Engineer: The target is the TAR DNA-binding protein 43 N-terminal domain-containing protein from Rhabditidae, possibly one domain of it. The binder is a 79-residue minibinder. Here are the starting sequences.

Target: MVQGIRIKMMEKDIELDSPDNMLAKNSVKSALLLPDDAVVSLSYKVDDRQKFCRMNETGTTFFLPDGWRDLQFFVDSVRAPS
Starting binder: MSEERRRLLERAAEFLIKNAEYFREEGIEDAEVIIIYLKEFFERMSVDDQRRVLRILEGADEEEQAQFFINIAYQYMGQ

Predicted starting complex, target first:
Amino acid sequence: MVQGIRIKMMEKDIELDSPDNMLAKNSVKSALLLPDDAVVSLSYKVDDRQKFCRMNETGTTFFLPDGWRDLQFFVDSVRAPS
Amino acid sequence: MSEERRRLLERAAEFLIKNAEYFREEGIEDAEVIIIYLKEFFERMSVDDQRRVLRILEGADEEEQAQFFINIAYQYMGQ
Repeated sequence: MVQGIRIKMMEKDIELDSPDNMLAKNSVKSALLLPDDAVVSLSYKVDDRQKFCRMNETGTTFFLPDGWRDLQFFVDSVRAPS
Repeated sequence: MSEERRRLLERAAEFLIKNAEYFREEGIEDAEVIIIYLKEFFERMSVDDQRRVLRILEGADEEEQAQFFINIAYQYMGQ
């Protein structure tokens, strides 16, 4: 059984399919029902230290670390000012 | 402006100044523009969002603070 990307935000837990180490921000926003103007942070912990997934320069894609299938990810979001 | 909001903005400015030096030292193109966008972004968010961001920054190592800021900047500038 192939595990997807396990993501937690507050009390919500979701799992998204990904064939590779890239995750679209809009996929996260859709799955967690975040508003269109949400600015999203994706993180994980290694030895109790928080680490942030890198993004591409257009701010649309997260790059997942090696071994991502065994990691729990966390989402934080804020609203971009209008 | 409430006293809490003022303290949050002052604290954020300290983090931003520190990370601006890192951006310049690493040779990031348009570091000055990124700093301006981050300052505007932080100043305009709600107090609850400001508290959340500062909690994240206070718990993160220096490299991770920079990565967090860069990610926000890429998203805000790309809108």

How does the starting design sit?

Analyst: Its helices 2, 3 and 4 lie against three strand segments of the target, around Val39, Phe52 and Val78, and the loops beside them. Helix 4 does most of the work. Its Phe68 packs on the target's Ser41 and Phe52, its Asn71 H-bonds to the backbone of Cys53 and Met55, and its Gln75 H-bonds to Lys25 and to the backbone of Val40. Helix 3 adds Ile56 on Phe52 and Asp76, and Asp49 beside Val78 and Arg79. Helix 2 places Phe41 near Val39, Val78, Ala80 and Pro81. All these structures are computed, and so is every verdict on whether an edit strengthens, weakens or leaves binding alone; nothing here is measured.

Engineer: The first design pairs R52N on helix 3 with Q75M on helix 4. What happens?

Analyst: The predicted effect is strongly negative, so the starting design remains the reference. Met75 still packs on the target's Lys25, Val39, Met55 and Gly59, but both side-chain H-bonds disappear. Residue 52 makes only slight contact before and after. Elsewhere, binder residues Phe41, Ile72 and Tyr76 each lose a packing contact. A likely reason is that methionine fills space but cannot replace glutamine's H-bonds.

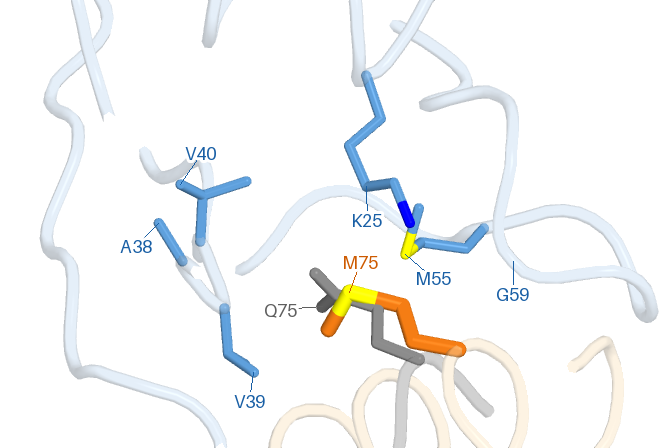
Q75M, with target residues Lys25, Ala38, Val39, Val40, Met55 and Gly59; the old side chain is gray, the new one orange and the target blue. Here and below, any dashes link polar atoms that lie close in one sampled model; the discussion ignores those that don't recur across predictions.

Engineer: Next come I56P, in helix 3, and E64F, at the Lys51 end of helix 4. Does the reference change?

Analyst: No, this design is a much poorer predicted binder. Pro56 still packs on the target's Phe52 and Asp76, and its backbone gains an H-bond to Gln50. Phe64 keeps only Lys51, losing the salt bridge to it and the contacts with Phe52. Asp49 also loses its H-bond to the backbone of Arg79. Proline fits poorly inside a helix, which may be part of the trouble, though the two edits can't be separated.

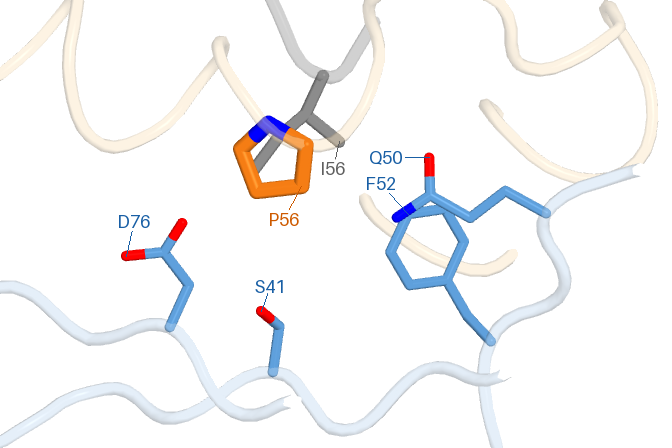
I56P, with target residues Ser41, Gln50, Phe52 and Asp76.

Engineer: What about E64Q with Q67I? One removes a charge, the other a polar group.

Analyst: The model sees essentially no change, and the reference stays. Gln64 gives up the salt bridge with the target's Lys51 but keeps its packing and its H-bond to the backbone of Phe52. Ile67 gives up an H-bond to Arg54 yet still packs on Phe52 and Arg54. Perhaps the retained packing makes up for the lost polar contacts.

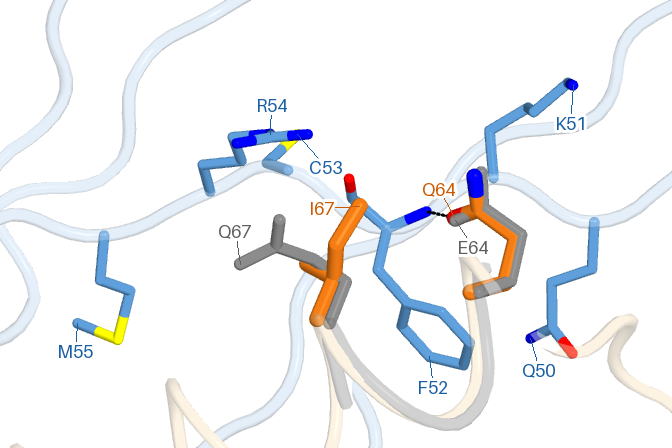
E64Q and Q67I, with target residues Gln50, Lys51, Phe52, Cys53, Arg54 and Met55.

Engineer: Now four edits along helix 4: E64A, F68R, Q75M and Y76K. Can the helix absorb them?

Analyst: It is expected to hurt binding badly, and the reference stands. The model settles on no reliable placement for this complex, so there are no new contacts to compare. At stake are Phe68 on the target's Ser41 and Phe52, Gln75's H-bonds, Tyr76 on Pro81 and Glu64's salt bridge. One plausible factor is F68R, which puts a charge where an aromatic ring meets Phe52.

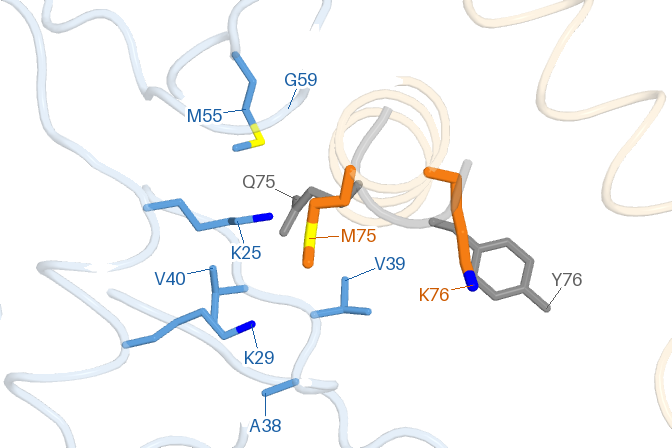
Q75M and Y76K, with target residues Lys25, Lys29, Ala38, Val39, Val40, Met55 and Gly59.

Engineer: E64A returns, this time with Y74R. Tyr74 sits near the target's Asn56 and Glu57. Does arginine suit that spot?

Analyst: The design comes out level with the reference, which is kept. Arg74 packs on Glu57 and H-bonds to the backbone of Met55, while the contact with Asn56 goes. Ala64 keeps only packing on Phe52. Arginine's positive charge next to Glu57 is a reasonable explanation for why the exchange costs nothing overall.

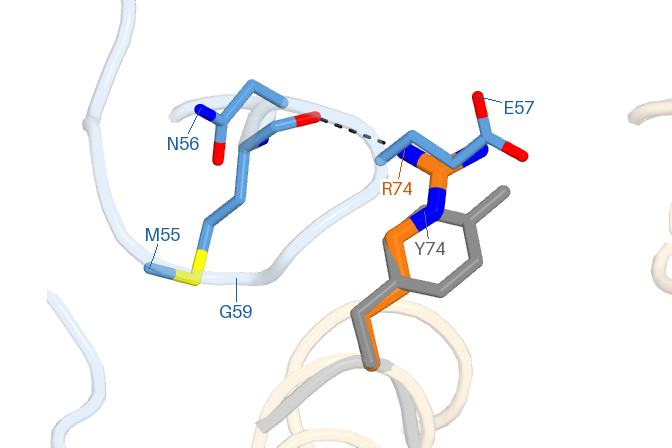
Y74R, with target residues Met55, Asn56, Glu57 and Gly59.

Engineer: Then R52F and E64R. Helix 3 gains a ring, and position 64 flips its charge.

Analyst: A large predicted loss; the reference holds. Phe52 of the binder now packs on the target's Asp76 and Val78, more contact than Arg52 makes. Arg64, however, sits close to Lys51, and Gln75 loses its H-bond to Lys25. Placing two positive charges together is the likeliest problem, though R52F may share the blame.

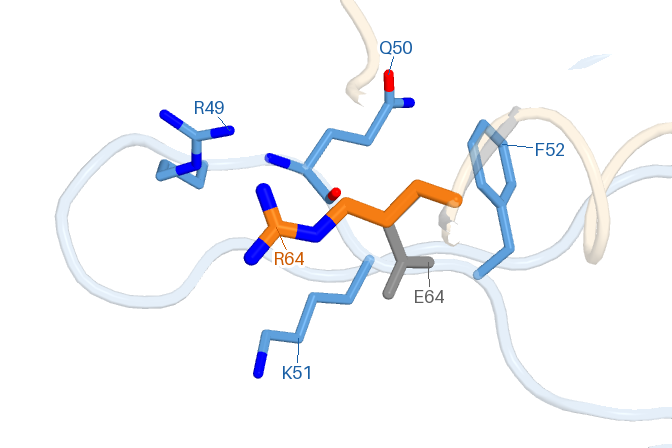
E64R, with target residues Arg49, Gln50, Lys51 and Phe52.

Engineer: The next design carries I56V, E64L, Q75N and Y76A. Three of those side chains get shorter. Is that tolerated?

Analyst: By the model, it is far less likely to bind, so nothing is carried forward. Again no dependable placement emerges. The reference contacts in question are Ile56 on the target's Phe52 and Asp76, Glu64 with Lys51, Gln75 with Lys25 and Val40, and Tyr76 on Pro81. Shorter side chains may simply fail to reach, but four edits at once hide which one matters.

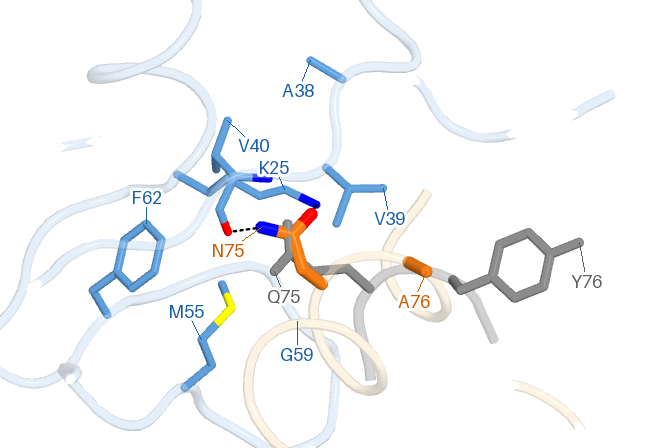
Q75N and Y76A, with target residues Lys25, Ala38, Val39, Val40, Met55, Gly59 and Phe62.

Engineer: At the end of the chain, Y76R and Q79F swap a ring for a charge and a polar group for a ring. How do they fare?

Analyst: No real difference is predicted, and the reference is unchanged. Arg76 trades the target's Pro81 for Val39 and Ala80. Residue 79, which makes only slight contact as glutamine, forms a backbone-to-backbone H-bond with Glu57 as phenylalanine. Against that, Gln75 loses its H-bond to Lys25. Gains and losses may roughly cancel.

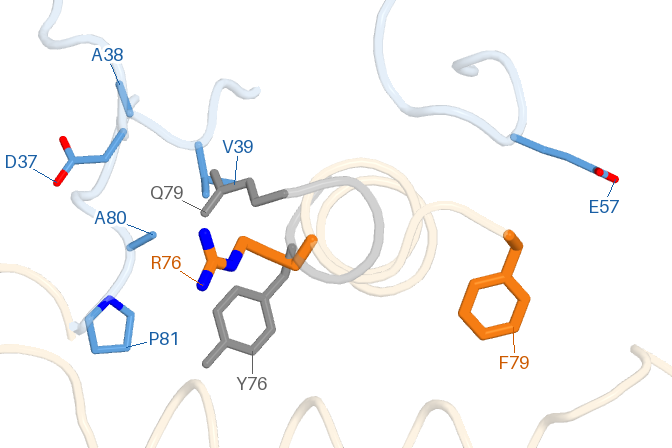
Y76R and Q79F, with target residues Asp37, Ala38, Val39, Glu57, Ala80 and Pro81.

Engineer: E64H and Y74L come next. Does leucine do at 74 what tyrosine does?

Analyst: Not in this pairing: it is a poorer predicted binder, and the reference stays. Leu74 holds on to the target's Glu57 but loses Asn56. His64 keeps its packing and its H-bond to the backbone of Phe52, without the salt bridge to Lys51. Asp49 and Asn71 each lose an H-bond to the target's backbone. Leucine has no polar group to offer this polar corner, which may contribute.

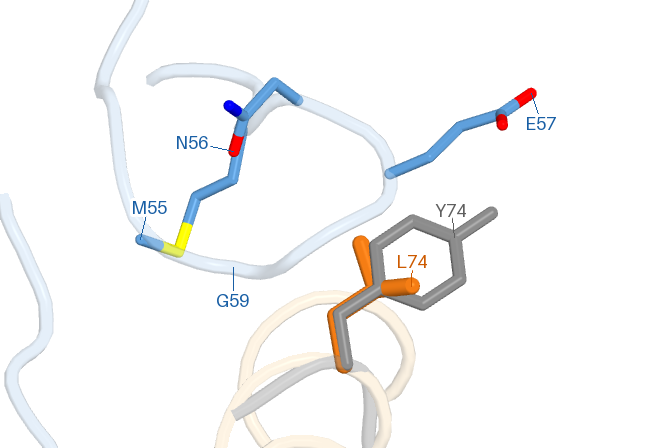
Y74L, with target residues Met55, Asn56, Glu57 and Gly59.

Engineer: How about E64I with N71V? Both replace a polar side chain with a branched greasy one.

Analyst: This one is a predicted loss as well, and the reference is kept. Val71 still packs on the target's Met55 but cannot make Asn71's H-bonds to the backbone of Cys53 and Met55. Ile64 retains packing alone, and Gln75 loses its H-bond to Lys25. The missing H-bonds at 71 are a likely cause, though not a proven one.

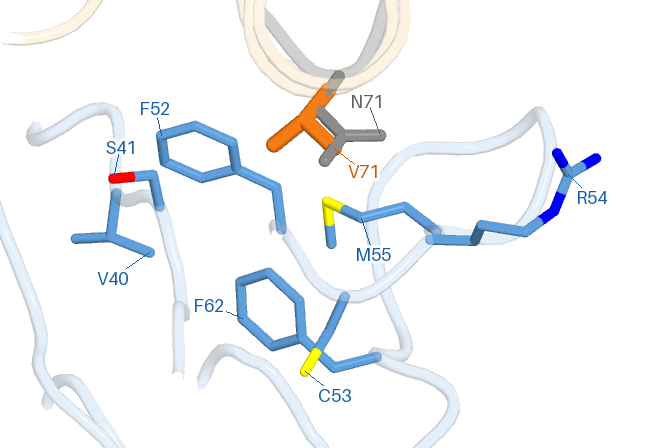
N71V, with target residues Val40, Ser41, Phe52, Cys53, Arg54, Met55 and Phe62.

Engineer: Four edits again: D61N, E64R, I72M and Y74E. Asp61 forms a salt bridge with the target's Arg49. Does the design hold together?

Analyst: It is predicted to bind much worse, and the reference remains. The model gives no trustworthy arrangement, so the new contacts can't be read. In the reference, Ile72 packs on the target's Val39 and Tyr74 sits by Asn56 and Glu57. The charge changes are reasonable suspects, since E64R brings a positive charge towards Lys51, but none can be singled out.

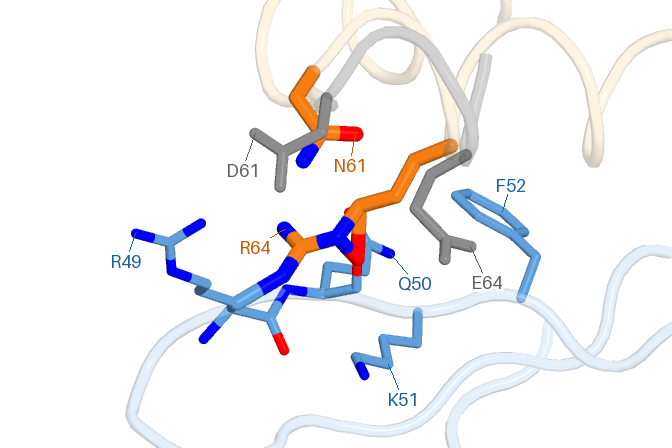
E64R and D61N, with target residues Arg49, Gln50, Lys51 and Phe52.

Engineer: Next, A60V in the loop before helix 4, together with E64A. Ala60 only grazes the target's Phe52. What does the model say?

Analyst: The predicted effect is positive, and this design becomes the reference. Val60 packs on the target's Gln50 and Phe52, while Ala64 keeps Phe52 and gives up Lys51 and the H-bond. The larger nonpolar side chain at 60 may more than repay what is lost at 64. E64A also appears in the level design with Y74R, so it needn't be costly, but its own effect is not isolated.

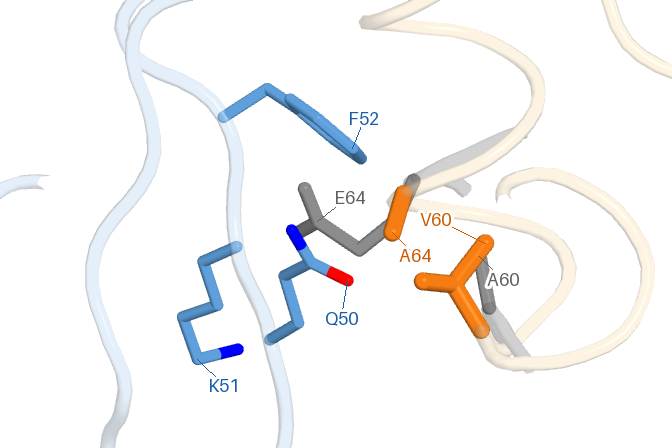
E64A and A60V, with target residues Gln50, Lys51 and Phe52.

Engineer: On that new reference, D49Q and Q75G. Is either side chain dispensable?

Analyst: Together they produce a large predicted loss, so Val60 and Ala64 stay with Asp49 and Gln75. Gln49 still packs on the target's Val78 but loses the H-bond to the backbone of Arg79. Gly75 has only slight contact with Lys25 and Gly59. Glycine has no side chain to pack or H-bond with, which probably accounts for much of the damage.

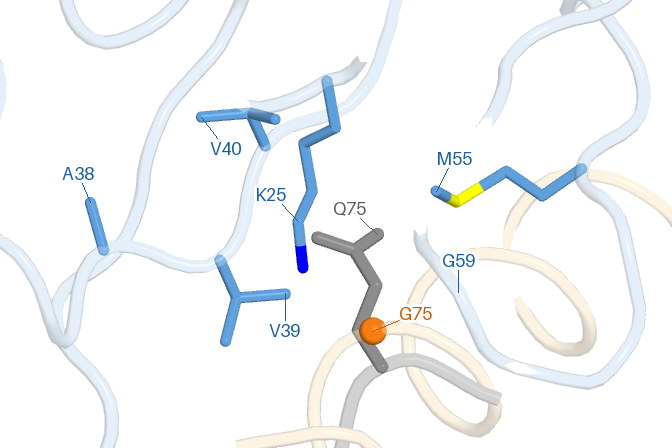
Q75G, with target residues Lys25, Ala38, Val39, Val40, Met55 and Gly59.

Engineer: Now F41L on helix 2 and F68Y on helix 4. One ring goes, the other gains a hydroxyl. Better or worse?

Analyst: Better: a predicted gain, and both edits enter the reference. Leu41 contacts only the target's Ala80, whereas Phe41 also reaches Val39, Val78 and Pro81. Tyr68 keeps Phe68's packing on Ser41 and Phe52. Nearby, Arg44 gains an H-bond to the backbone of Pro81 and packs on Ser82, but Arg52 loses an H-bond to the backbone of Ser77. With contacts both won and lost, the picture doesn't settle why the design improves.

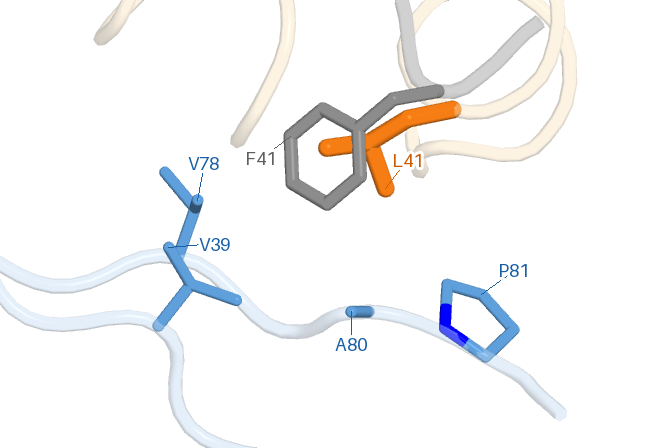
F41L, with target residues Val39, Val78, Ala80 and Pro81.

Engineer: Then Q67L and Y74D. Does aspartate work beside the target's Asn56 and Glu57?

Analyst: The model expects this design to bind less well, so the reference stays put. Asp74 packs on Glu57 and loses Asn56. Leu67 preserves the packing on Phe52 and Arg54, and Val60 regains contact with Phe52. Two negative charges side by side at 74 and Glu57 offer a likely explanation.

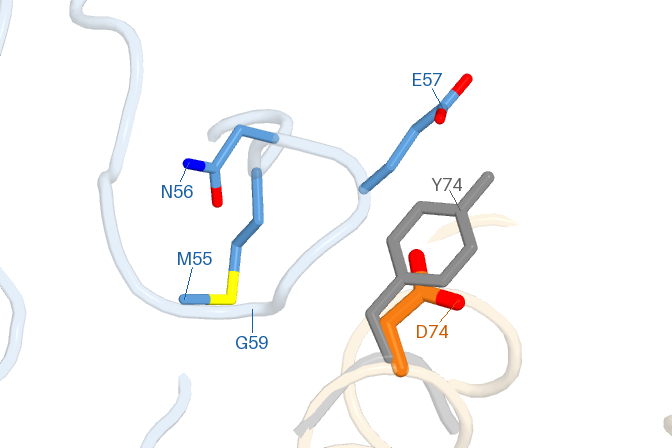
Y74D, with target residues Met55, Asn56, Glu57 and Gly59.

Engineer: D49H and I72F follow. Both new side chains are larger. Is there room?

Analyst: The contacts form, yet the design is much less likely to bind, by the model; the reference is retained. His49 packs on the target's Val78 and Arg79 but loses the H-bond to the backbone of Arg79. Phe72 packs on Val39 and adds Val78. Around them, Met45 drops Val78 and Arg44 drops Ser82. Losing aspartate's negative charge beside Arg79 may matter more than the added packing.

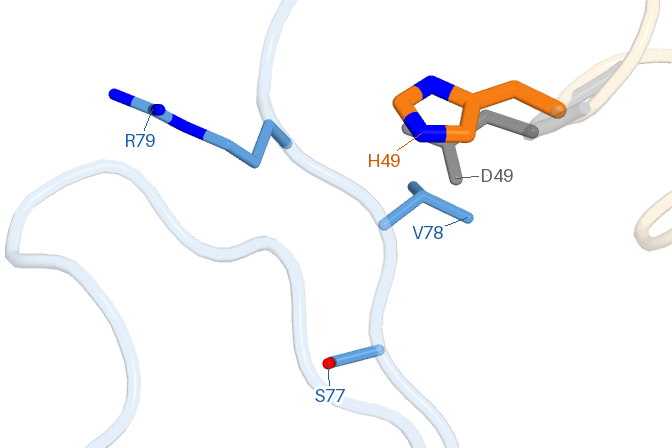
D49H, with target residues Ser77, Val78 and Arg79.

Engineer: Next is a set of four: A31G, M45L, Q67I and F69L. Positions 31 and 69 have no steady contact with the target. What comes of it?

Analyst: It is a better predicted binder, and all four edits join the reference. Leu45 packs on the target's Val78 just as Met45 does, and Ile67 matches Gln67 on Phe52 and Arg54. Gly31 and Leu69 still don't make steady contact. Since the listed contacts are the same before and after, they don't explain the gain, and no single edit can claim it.

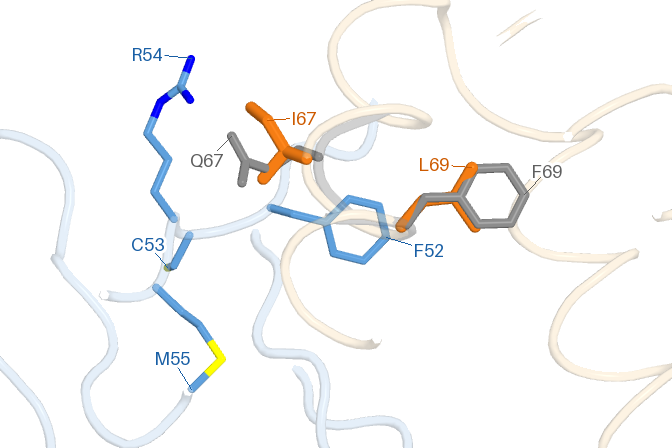
Q67I and F69L, with target residues Phe52, Cys53, Arg54 and Met55.

Engineer: From there, D49N, R52I, Y68L and N71T. Do these smaller or less polar side chains hold the site?

Analyst: Not as well: a predicted loss, and the reference stays. Asn49 and Thr71 keep their packing but lose H-bonds to the target's backbone, at Arg79 and at Cys53 and Met55. Leu68 keeps Phe52 and loses Ser41. Ile52 barely meets Val78, and Gln75 loses its H-bond to Lys25. The shared loss of polar contacts is a fair suspicion, with no one edit to blame.

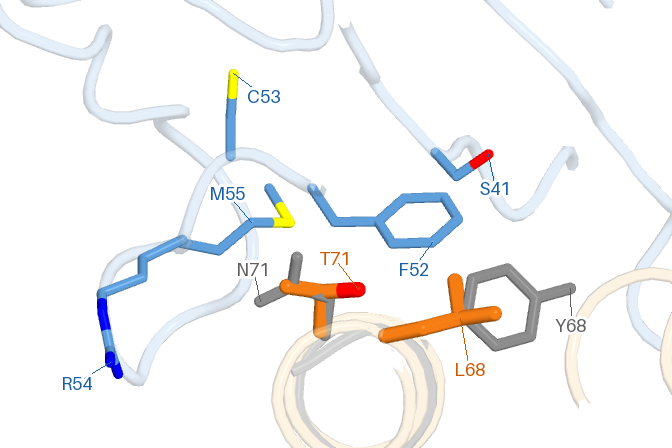
N71T and Y68L, with target residues Ser41, Phe52, Cys53, Arg54 and Met55.

Engineer: So which design is best overall, and how does it compare with the start?

Analyst: The reference carrying A31G, F41L, M45L, A60V, E64A, Q67I, F68Y and F69L is the overall best, with a large predicted gain over the starting design.

Final binder: MSEERRRLLERAAEFLIKNAEYFREEGIEDGEVIIIYLKELFERLSVDDQRRVLRILEGVDEEAQAIYLINIAYQYMGQ

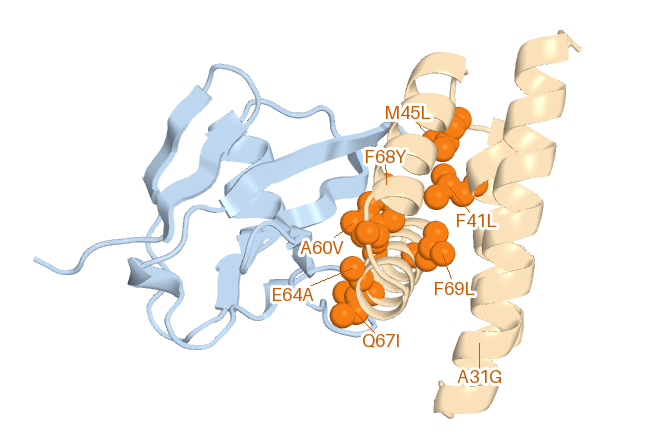
The whole final complex, with the target pale blue, the binder pale orange and the side chains that differ from the start as orange spheres.

Engineer: What does this target want from a binder?

Analyst: The predictions favor a helix that combines nonpolar packing with a few well-kept H-bonds. Gln75 looks central: methionine, asparagine and glycine all appear only in much poorer designs. Asn71 reaches the backbone of Cys53 and Met55, and valine or threonine there accompanies a loss. Asp49 is best kept beside Arg79, as glutamine, histidine and asparagine all coincide with losses.

Around the target's Phe52, the predictions favor an aromatic at 68, isoleucine at 56 and nonpolar side chains at 60 and 67, though leucine at 67 appears in a losing pair. Ile72 suits Val39; methionine and phenylalanine there come with large losses. At 74, tyrosine is the safest choice and arginine is tolerated, while acidic side chains beside Glu57 are best avoided.

Position 64 doesn't need its salt bridge: alanine serves in the best design, but arginine near Lys51 appears only in large losses. Nearly all of this comes from edits made together, so each lesson is a lead to test singly, not a settled rule.